The target was an ATP-cone domain-containing protein from Candidatus Woesebacteria.

Target sequence: MSGVLQIQKKDGSSQDYDRRKLLTSLIRAQATPEQAMRVATDIETWLVSQNIQVVKSDDIKARIMEDLNKINPDAAHAYEVYKKAVAEAQK

Starting nanobody sequence: QVQLVESGGGLVQPGGSLRLSCVDSRSIFSIDILNWYRQAPGKERELVAALDYEGITSYADSVKGRFTISRDNAKNTVYLQMRDLKPEDTAVYYCNLFDLDRETQSPWGQGTQVTVSS

This is the structural model for those sequences.
């Protein structure tokens, strides 16, 4: 049941979903800790509802953006820019 | 429990500089995220800078290029170097730790007043 949910990236590699990494990424985008915890919890609720073991990186990113934009649009934009920069550096 | 103490505030002219300090009274700067906030009169406290456990810094758009967060591990101190200060930077500044494992913030300190006025 509780195998760690995997995030599949565009290059075919995968990594474990990690709440700590998500919280850190959101705070780097200037979400407050309270906002980051709210988004992380909403994402985890959404992931459970999908009943999947693997989520595509673009799908989770889109949902993170959607949830963050409702409470902090500036952070949502910064998060998108940050994630694009990380993706470029890795491929 | 961690108690952070802010200092280094004061009255400064527009365009001036100040360096704020954040000291852990019990010398516990671990792998947490350290945040600087500010609160102007009548406004909500807002996040202005963060330093995470990987050493990555981030800044609010309103202070990018003017503020720099740094750490001195030997002194258990985190700094906020503020340059090119503007009247809109007037606020009480606070530092605060966010514990990633417990998902808790440290208690709020008294803060340090920064006043930018000609």
């Amino acid at each position: 049941m509780s195998g760690v949910l995997q995030i599949q990236k565009k290059d075919g590699s995968s990594q474990d979903y990690d709440r700590r990494k998500l919280l850190t990424s959101l705070i780097r985008a200037q979400a407050t800790p309270e906002q980051a915890m709210r988004v992380a919890t909403d994402i985890e609720t959404w992931l459970v509802s999908q009943n999947i073991q693997v989520v595509k990186s673009d799908d989770i990113k889109a949902r993170i953006m959607e949830d963050l934009n409702k409470i902090n649009p500036d952070a949502a934009h910064a998060y998108e820019v940050y994630k694009k920069a990380v993706a470029e550096a890795q491929k | 429990q961690v108690q952070l103490v802010e200092s280094g505030g004061g009255l400064v002219q527009p365009g001036g500089s100040l360096r704020l300090s954040c000291v852990d009274s019990r010398s516990i700067f671990s792998i947490d995220i350290l945040n600087w906030y500010r609160q102007a009169p009548g406004k909500e406290r807002e996040l202005v800078a963060a330093l995470d456990y990987e050493g990555i810094t981030s800044y609010a758009d309103s202070v990018k290029g003017r503020f720099t967060i740094s750490r001195d591990n030997a002194k258990n101190t985190v700094y906020l170097q503020m340059r090119d200060l503007k009247p809109e930077d007037t606020a009480v500044y606070y530092c605060n730790l966010f514990d990633l494992d417990r998902e808790t913030q440290s208690p709020w300190g008294q803060g340090t007043q920064v006043t930018v006025s000609s």

All structures and binding outcomes described here were predicted by computation, not measured.

## Design 1

In the L100->S variant, the predicted interaction with the target was greatly weakened. L100, in the binder's CDR3, had packed against target L23, whereas serine gave no reliable complex, probably because a small polar group cannot replace that hydrophobic contact. The starting nanobody remained the template, which was replaced only when predicted binding improved.

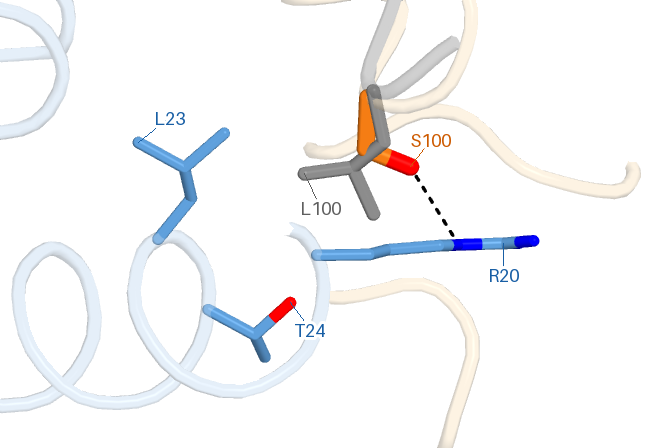
L100->S, with the old side chain gray, the new one orange and target R20, L23 and T24 blue. Only one of the repeated predictions is pictured each time, with dashes for its possible hydrogen bonds; the text counts only contacts that most of the models share.

## Design 2

With Y59->S, modelled binding was essentially unaffected. Both residues at this CDR2 position only grazed target Q30, suggesting that the ring contributed little directly.

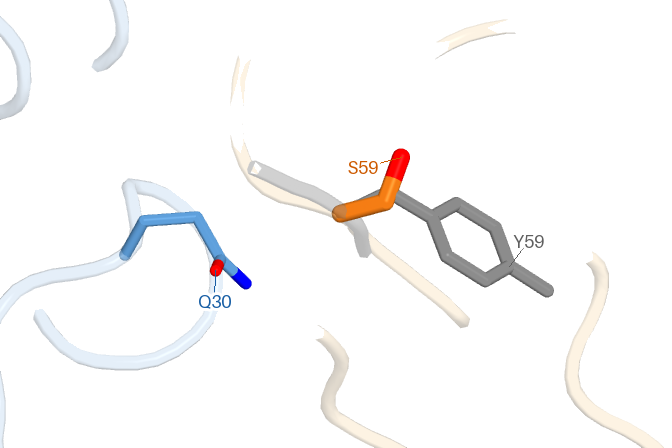
Y59->S beside target Q30.

## Design 3

Compared with the template, L100->Y was predicted to bind far more weakly. Leucine's contact with target L23 gave way to an uncertain binding mode. Since serine had fared similarly, the site appeared to prefer a medium-sized aliphatic side chain.

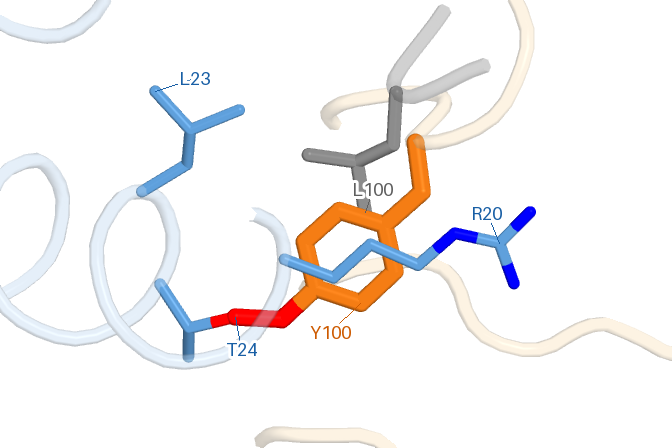
L100->Y with target R20, L23 and T24.

## Design 4

The F98->L mutant was expected to bind much less tightly than the template. F98 in CDR3 had spanned target I27, P33 and M37. Leucine kept I27 and P33 but lost M37, apparently covering too little of this hydrophobic patch.

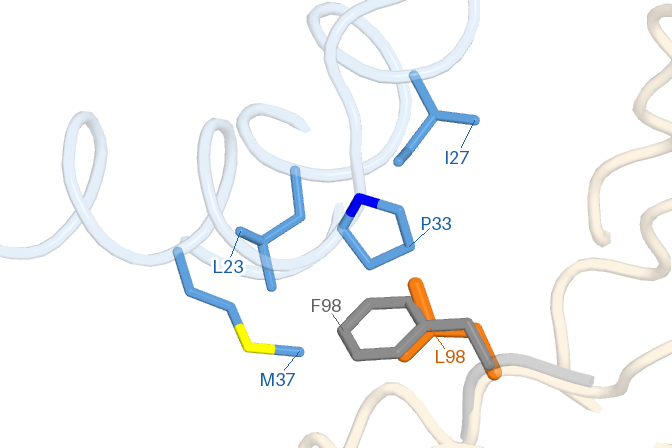
F98->L with target L23, I27, P33 and M37.

## Design 5

In the I33->T variant, the computed interaction was much weaker. I33 in CDR1 had rested on target T24 and I27, while threonine merely brushed I27. The smaller, more polar residue probably left this helix surface poorly covered.

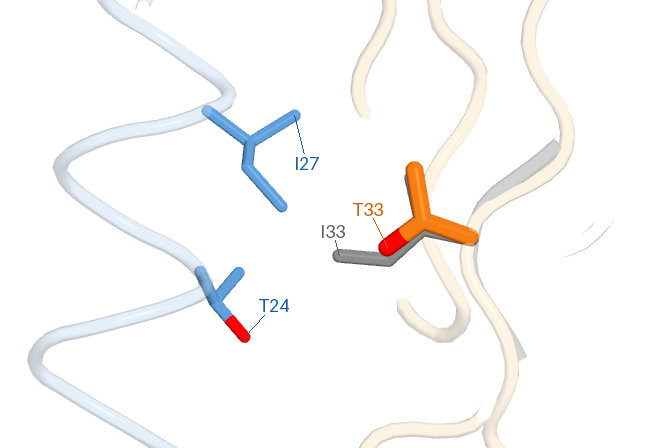
I33->T beside target T24 and I27.

## Design 6

With F98->W/E103->S, predicted binding suffered severely. In the template, F98 covered the hydrophobic patch, and E103, also in CDR3, formed a salt bridge with target R19 while packing along R19, L23 and M37. The mutant could not be placed reliably. Either the bulkier ring or the lost charge could have been responsible.

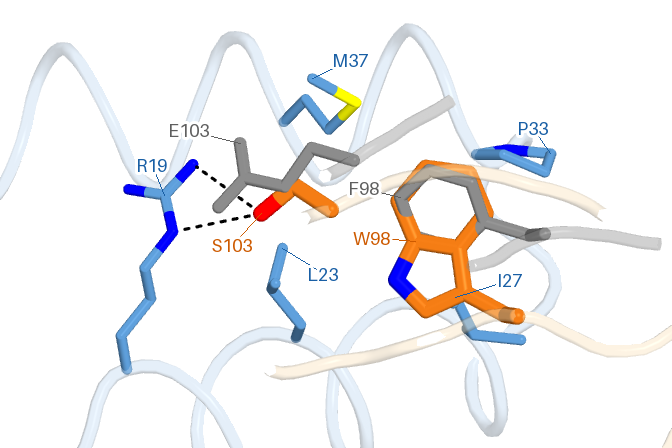
F98->W/E103->S with target R19, L23, I27, P33 and M37.

## Design 7

Against the template, D52->T/E103->D was computed to bind far more weakly. D52 in CDR2 had packed against target T24 and paired with R28. One mutation removed that charge and the other shortened the acid facing target R19. No dependable complex emerged, and the two effects could not be separated.

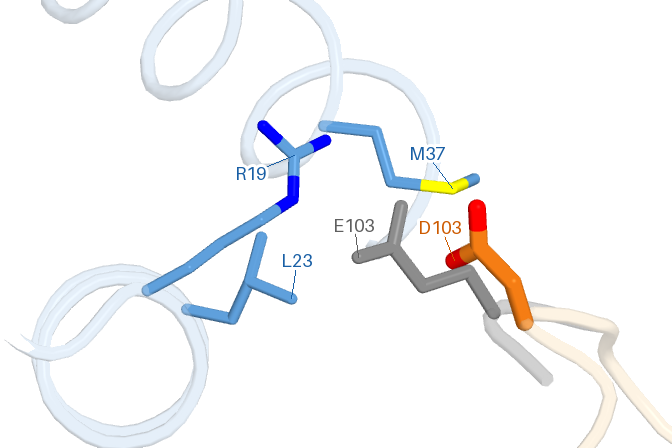
E103->D, laid onto the earlier design's pose, with target R19, L23 and M37.

## Design 8

The D52->W mutant was predicted to bind much less tightly than the template. Its orientation on the target was uncertain. Tryptophan could not reproduce the salt bridge to target R28 and may also have crowded T24, where the compact aspartate had fitted.

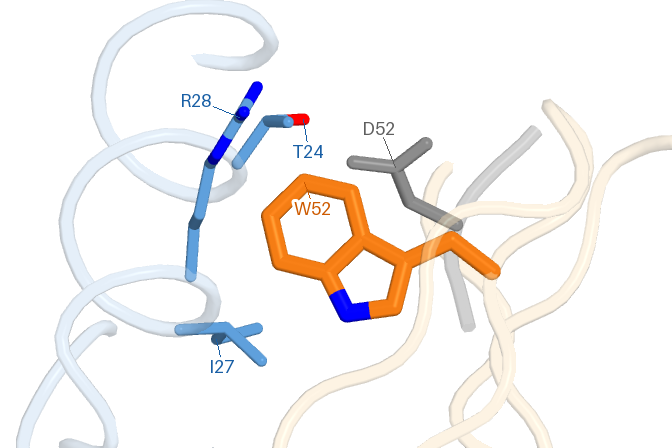
D52->W with target T24, I27 and R28.

## Design 9

In the D101->A/Q105->Y variant, the modelled interaction was weakened. Within CDR3, alanine gave up the salt bridge from D101 to target R20, while tyrosine kept glutamine's contact with target P33 and added E34. Binder D61 also came near the like-charged target D74. Poorer electrostatics may have outweighed the extra packing, although neither mutation was tested alone.

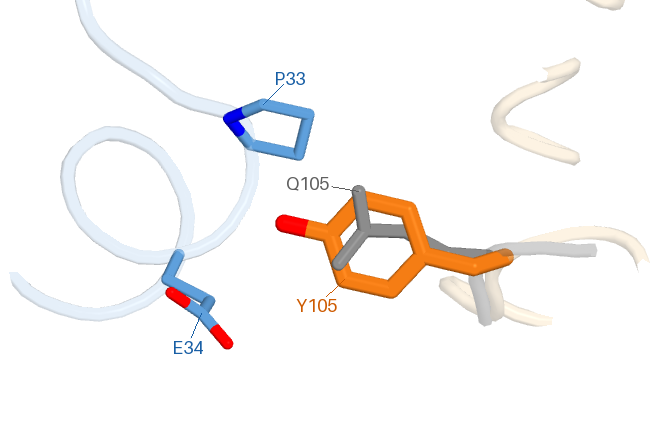
Q105->Y beside target P33 and E34.

## Design 10

With A50->T/F98->V, computed binding fell sharply. Position 50 in CDR2 only skimmed target I27 and Q30 with either residue. Valine retained just P33 of the target patch beneath F98, and the backbone hydrogen bond from binder A60 to target Q30 disappeared. Reduced coverage was a plausible cause, as with F98->L, but threonine may have contributed.

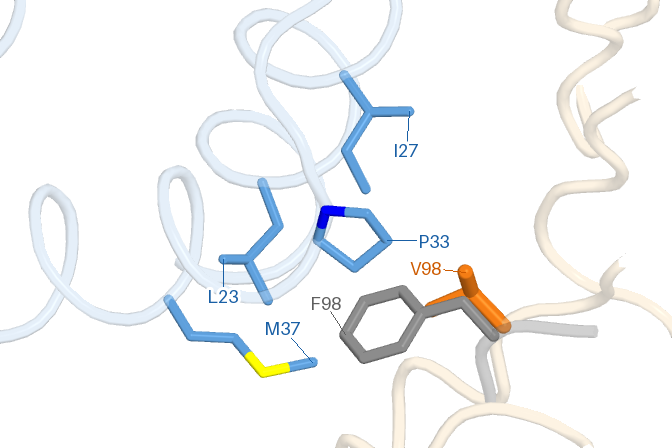
F98->V with target L23, I27, P33 and M37.

## Design 11

Relative to the template, A50->K gave far weaker predicted binding. Lysine packed against target I27, which alanine had hardly reached. However, binder framework residue L47 lost target Q30, and binder S58 lost its packing and hydrogen bond with target R28. The long, charged side chain seemed to disturb the surrounding interface.

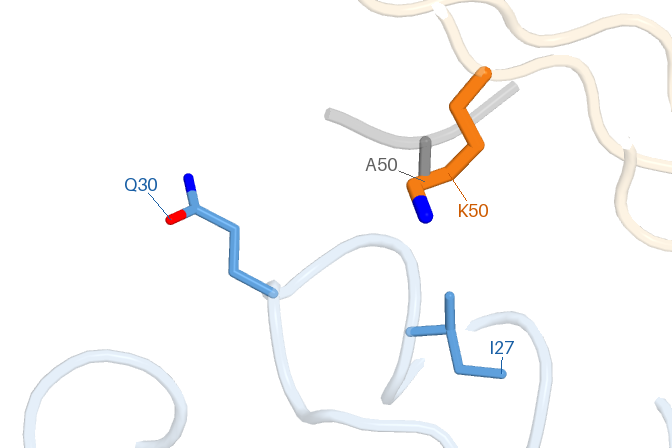
A50->K beside target I27 and Q30.

## Design 12

The F29->S/Y59->F mutant was expected to bind more tightly than the template. Position 29 in CDR1 had no persistent target contact before or after, and F59 grazed target Q30 as tyrosine had. These contacts did not explain the gain, and neither mutation could be credited alone. Both were carried forward in the new template.

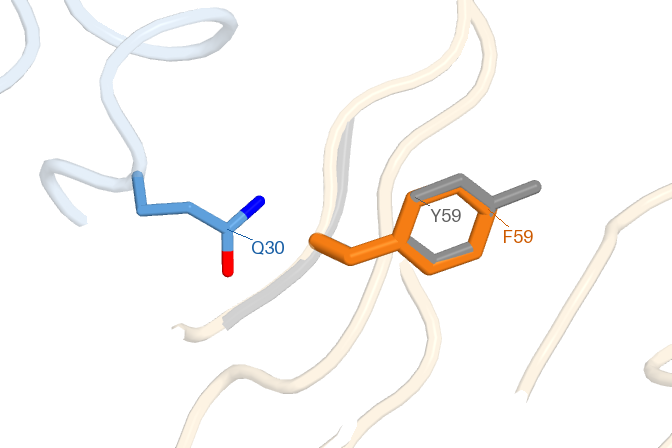
Y59->F beside target Q30.

## Design 13

In the S58->L variant, the predicted interaction was greatly weakened. S58 in CDR2 had sat against target R28, hydrogen bonding to its backbone and to Q30. Leucine yielded no trustworthy complex, probably because it lacks the hydroxyl and needs more room than this close polar contact allowed.

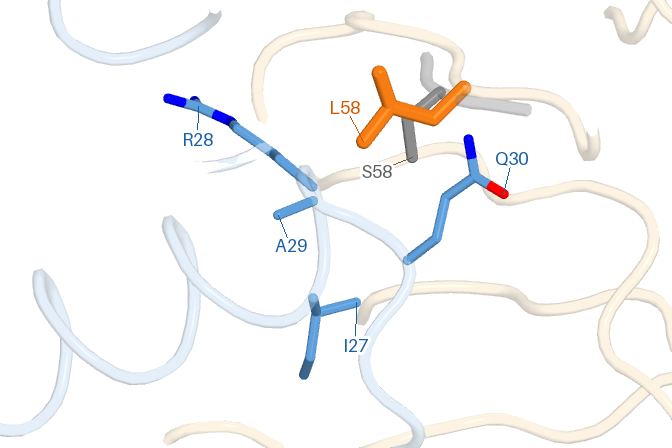
S58->L with target I27, R28, A29 and Q30.

## Design 14

With F98->Q/D101->Q, modelled binding suffered heavily. In this template, F98 still covered target I27, P33 and M37, but D101 made only marginal contact with target R20. The mutant had no well-defined binding mode. A polar amide on the hydrophobic patch was a plausible liability, although its effect was not isolated.

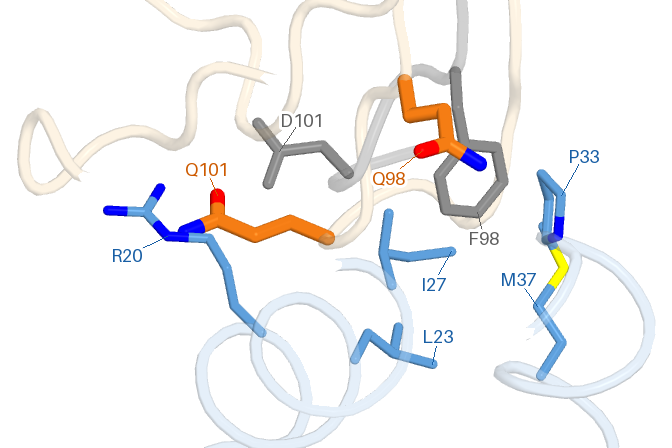
F98->Q/D101->Q with target R20, L23, I27, P33 and M37.

## Design 15

Compared with the template, E103->D was predicted to bind more weakly. Aspartate preserved the salt bridge to target R19 and the contact with M37, but no longer packed along R19 or L23. Elsewhere, binder D32 gained a salt bridge to target R20, and binder S58 lost its hydrogen bond to the target R28 backbone. Glutamate's extra methylene thus appeared useful even when the charge pairing survived.

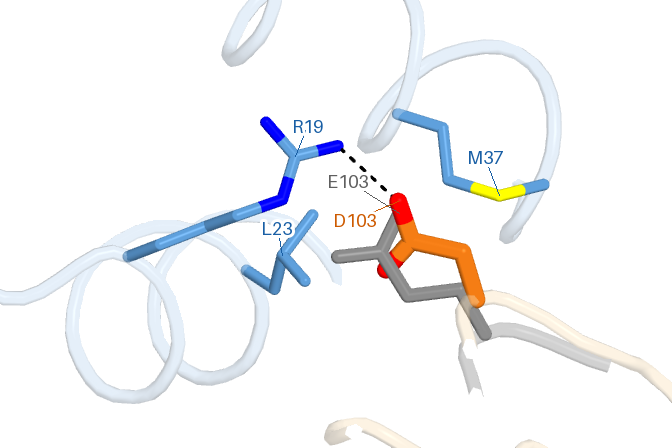
E103->D with target R19, L23 and M37.

## Design 16

The F98->M mutant was expected to bind far less tightly than the template. Methionine nevertheless retained target I27, P33 and M37, while binder D32 gained a salt bridge to target R20 and binder Q105 a hydrogen bond to target E34. The contacts did not account for the loss; a rigid, flat ring may fit the patch better than a flexible chain.

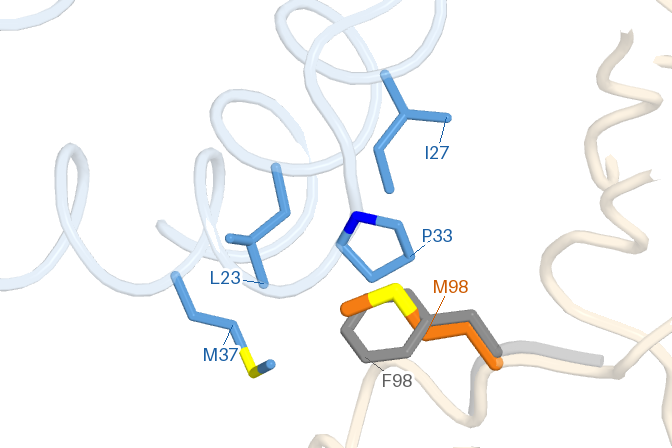
F98->M with target L23, I27, P33 and M37.

## Design 17

In the F98->Y/Q105->E variant, the computed interaction was roughly preserved. Y98 covered target I27, P33 and M37 as phenylalanine had, and E105 kept glutamine's contact with P33. This was consistent with a preference for a six-membered aromatic ring at position 98. Neither mutation was carried forward.

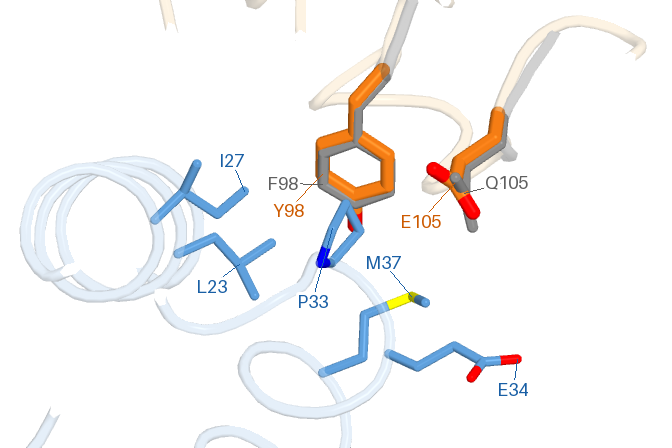
F98->Y/Q105->E with target L23, I27, P33, E34 and M37.

## Design 18

With I56->Y, predicted binding improved. I56 in CDR2 had packed against target R28; tyrosine maintained that contact and also reached target Y82. The larger ring probably extended the buried surface without disrupting the polar contacts around R28. The mutation was retained.

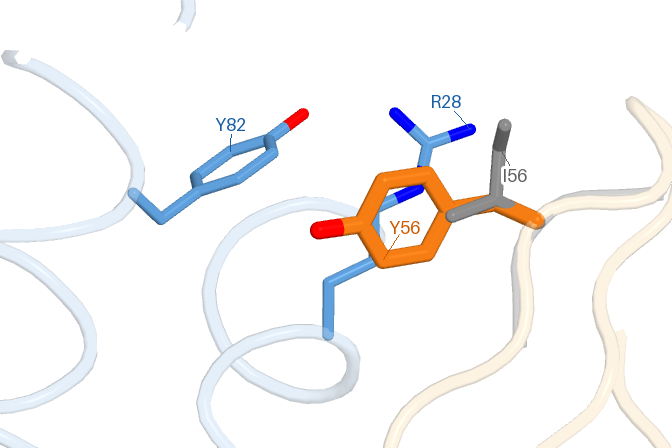
I56->Y beside target R28 and Y82.

## Final design and target preferences

The best design carried F29->S/I56->Y/Y59->F. Its interface was modelled with confidence, and it was predicted to bind better than the starting nanobody.

Final sequence: QVQLVESGGGLVQPGGSLRLSCVDSRSISSIDILNWYRQAPGKERELVAALDYEGYTSFADSVKGRFTISRDNAKNTVYLQMRDLKPEDTAVYYCNLFDLDRETQSPWGQGTQVTVSS

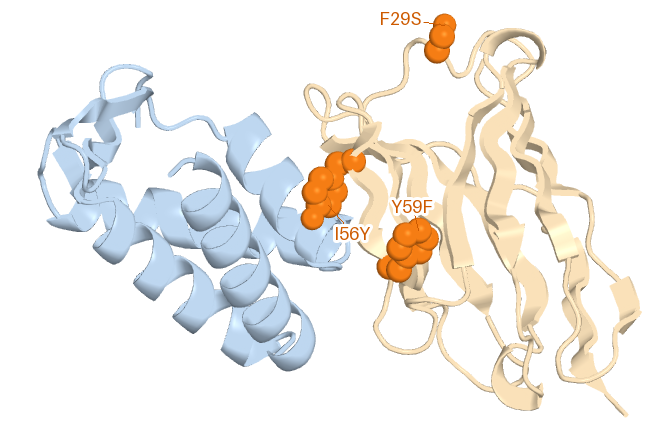
The whole final complex, with the target pale blue, the binder pale orange and the side chains that differ from the start as orange spheres.

The predictions favored closely fitted hydrophobic side chains on the target's helices: binder I33 on target I27, binder L100 on target L23, and phenylalanine at binder position 98 across target I27, P33 and M37. Tyrosine at 98 was tolerated alongside Q105->E.

Around this core, they favored acids facing the target's arginines, with binder E103 at R19, D32 and D101 at R20, and D52 and E54 at R28, although D32 and E54 were never varied. A small hydrogen-bonding residue suited binder position 58, and tyrosine at 56 extended the interface to target Y82. Binder S29 and F59 were favored as a pair, for no evident structural reason.

Within the binder, the predictions argued against non-aromatic residues at 98, small polar residues at 33 or 100, a shorter acid at 103, and substantially larger side chains at 50, 52, 58 or 100.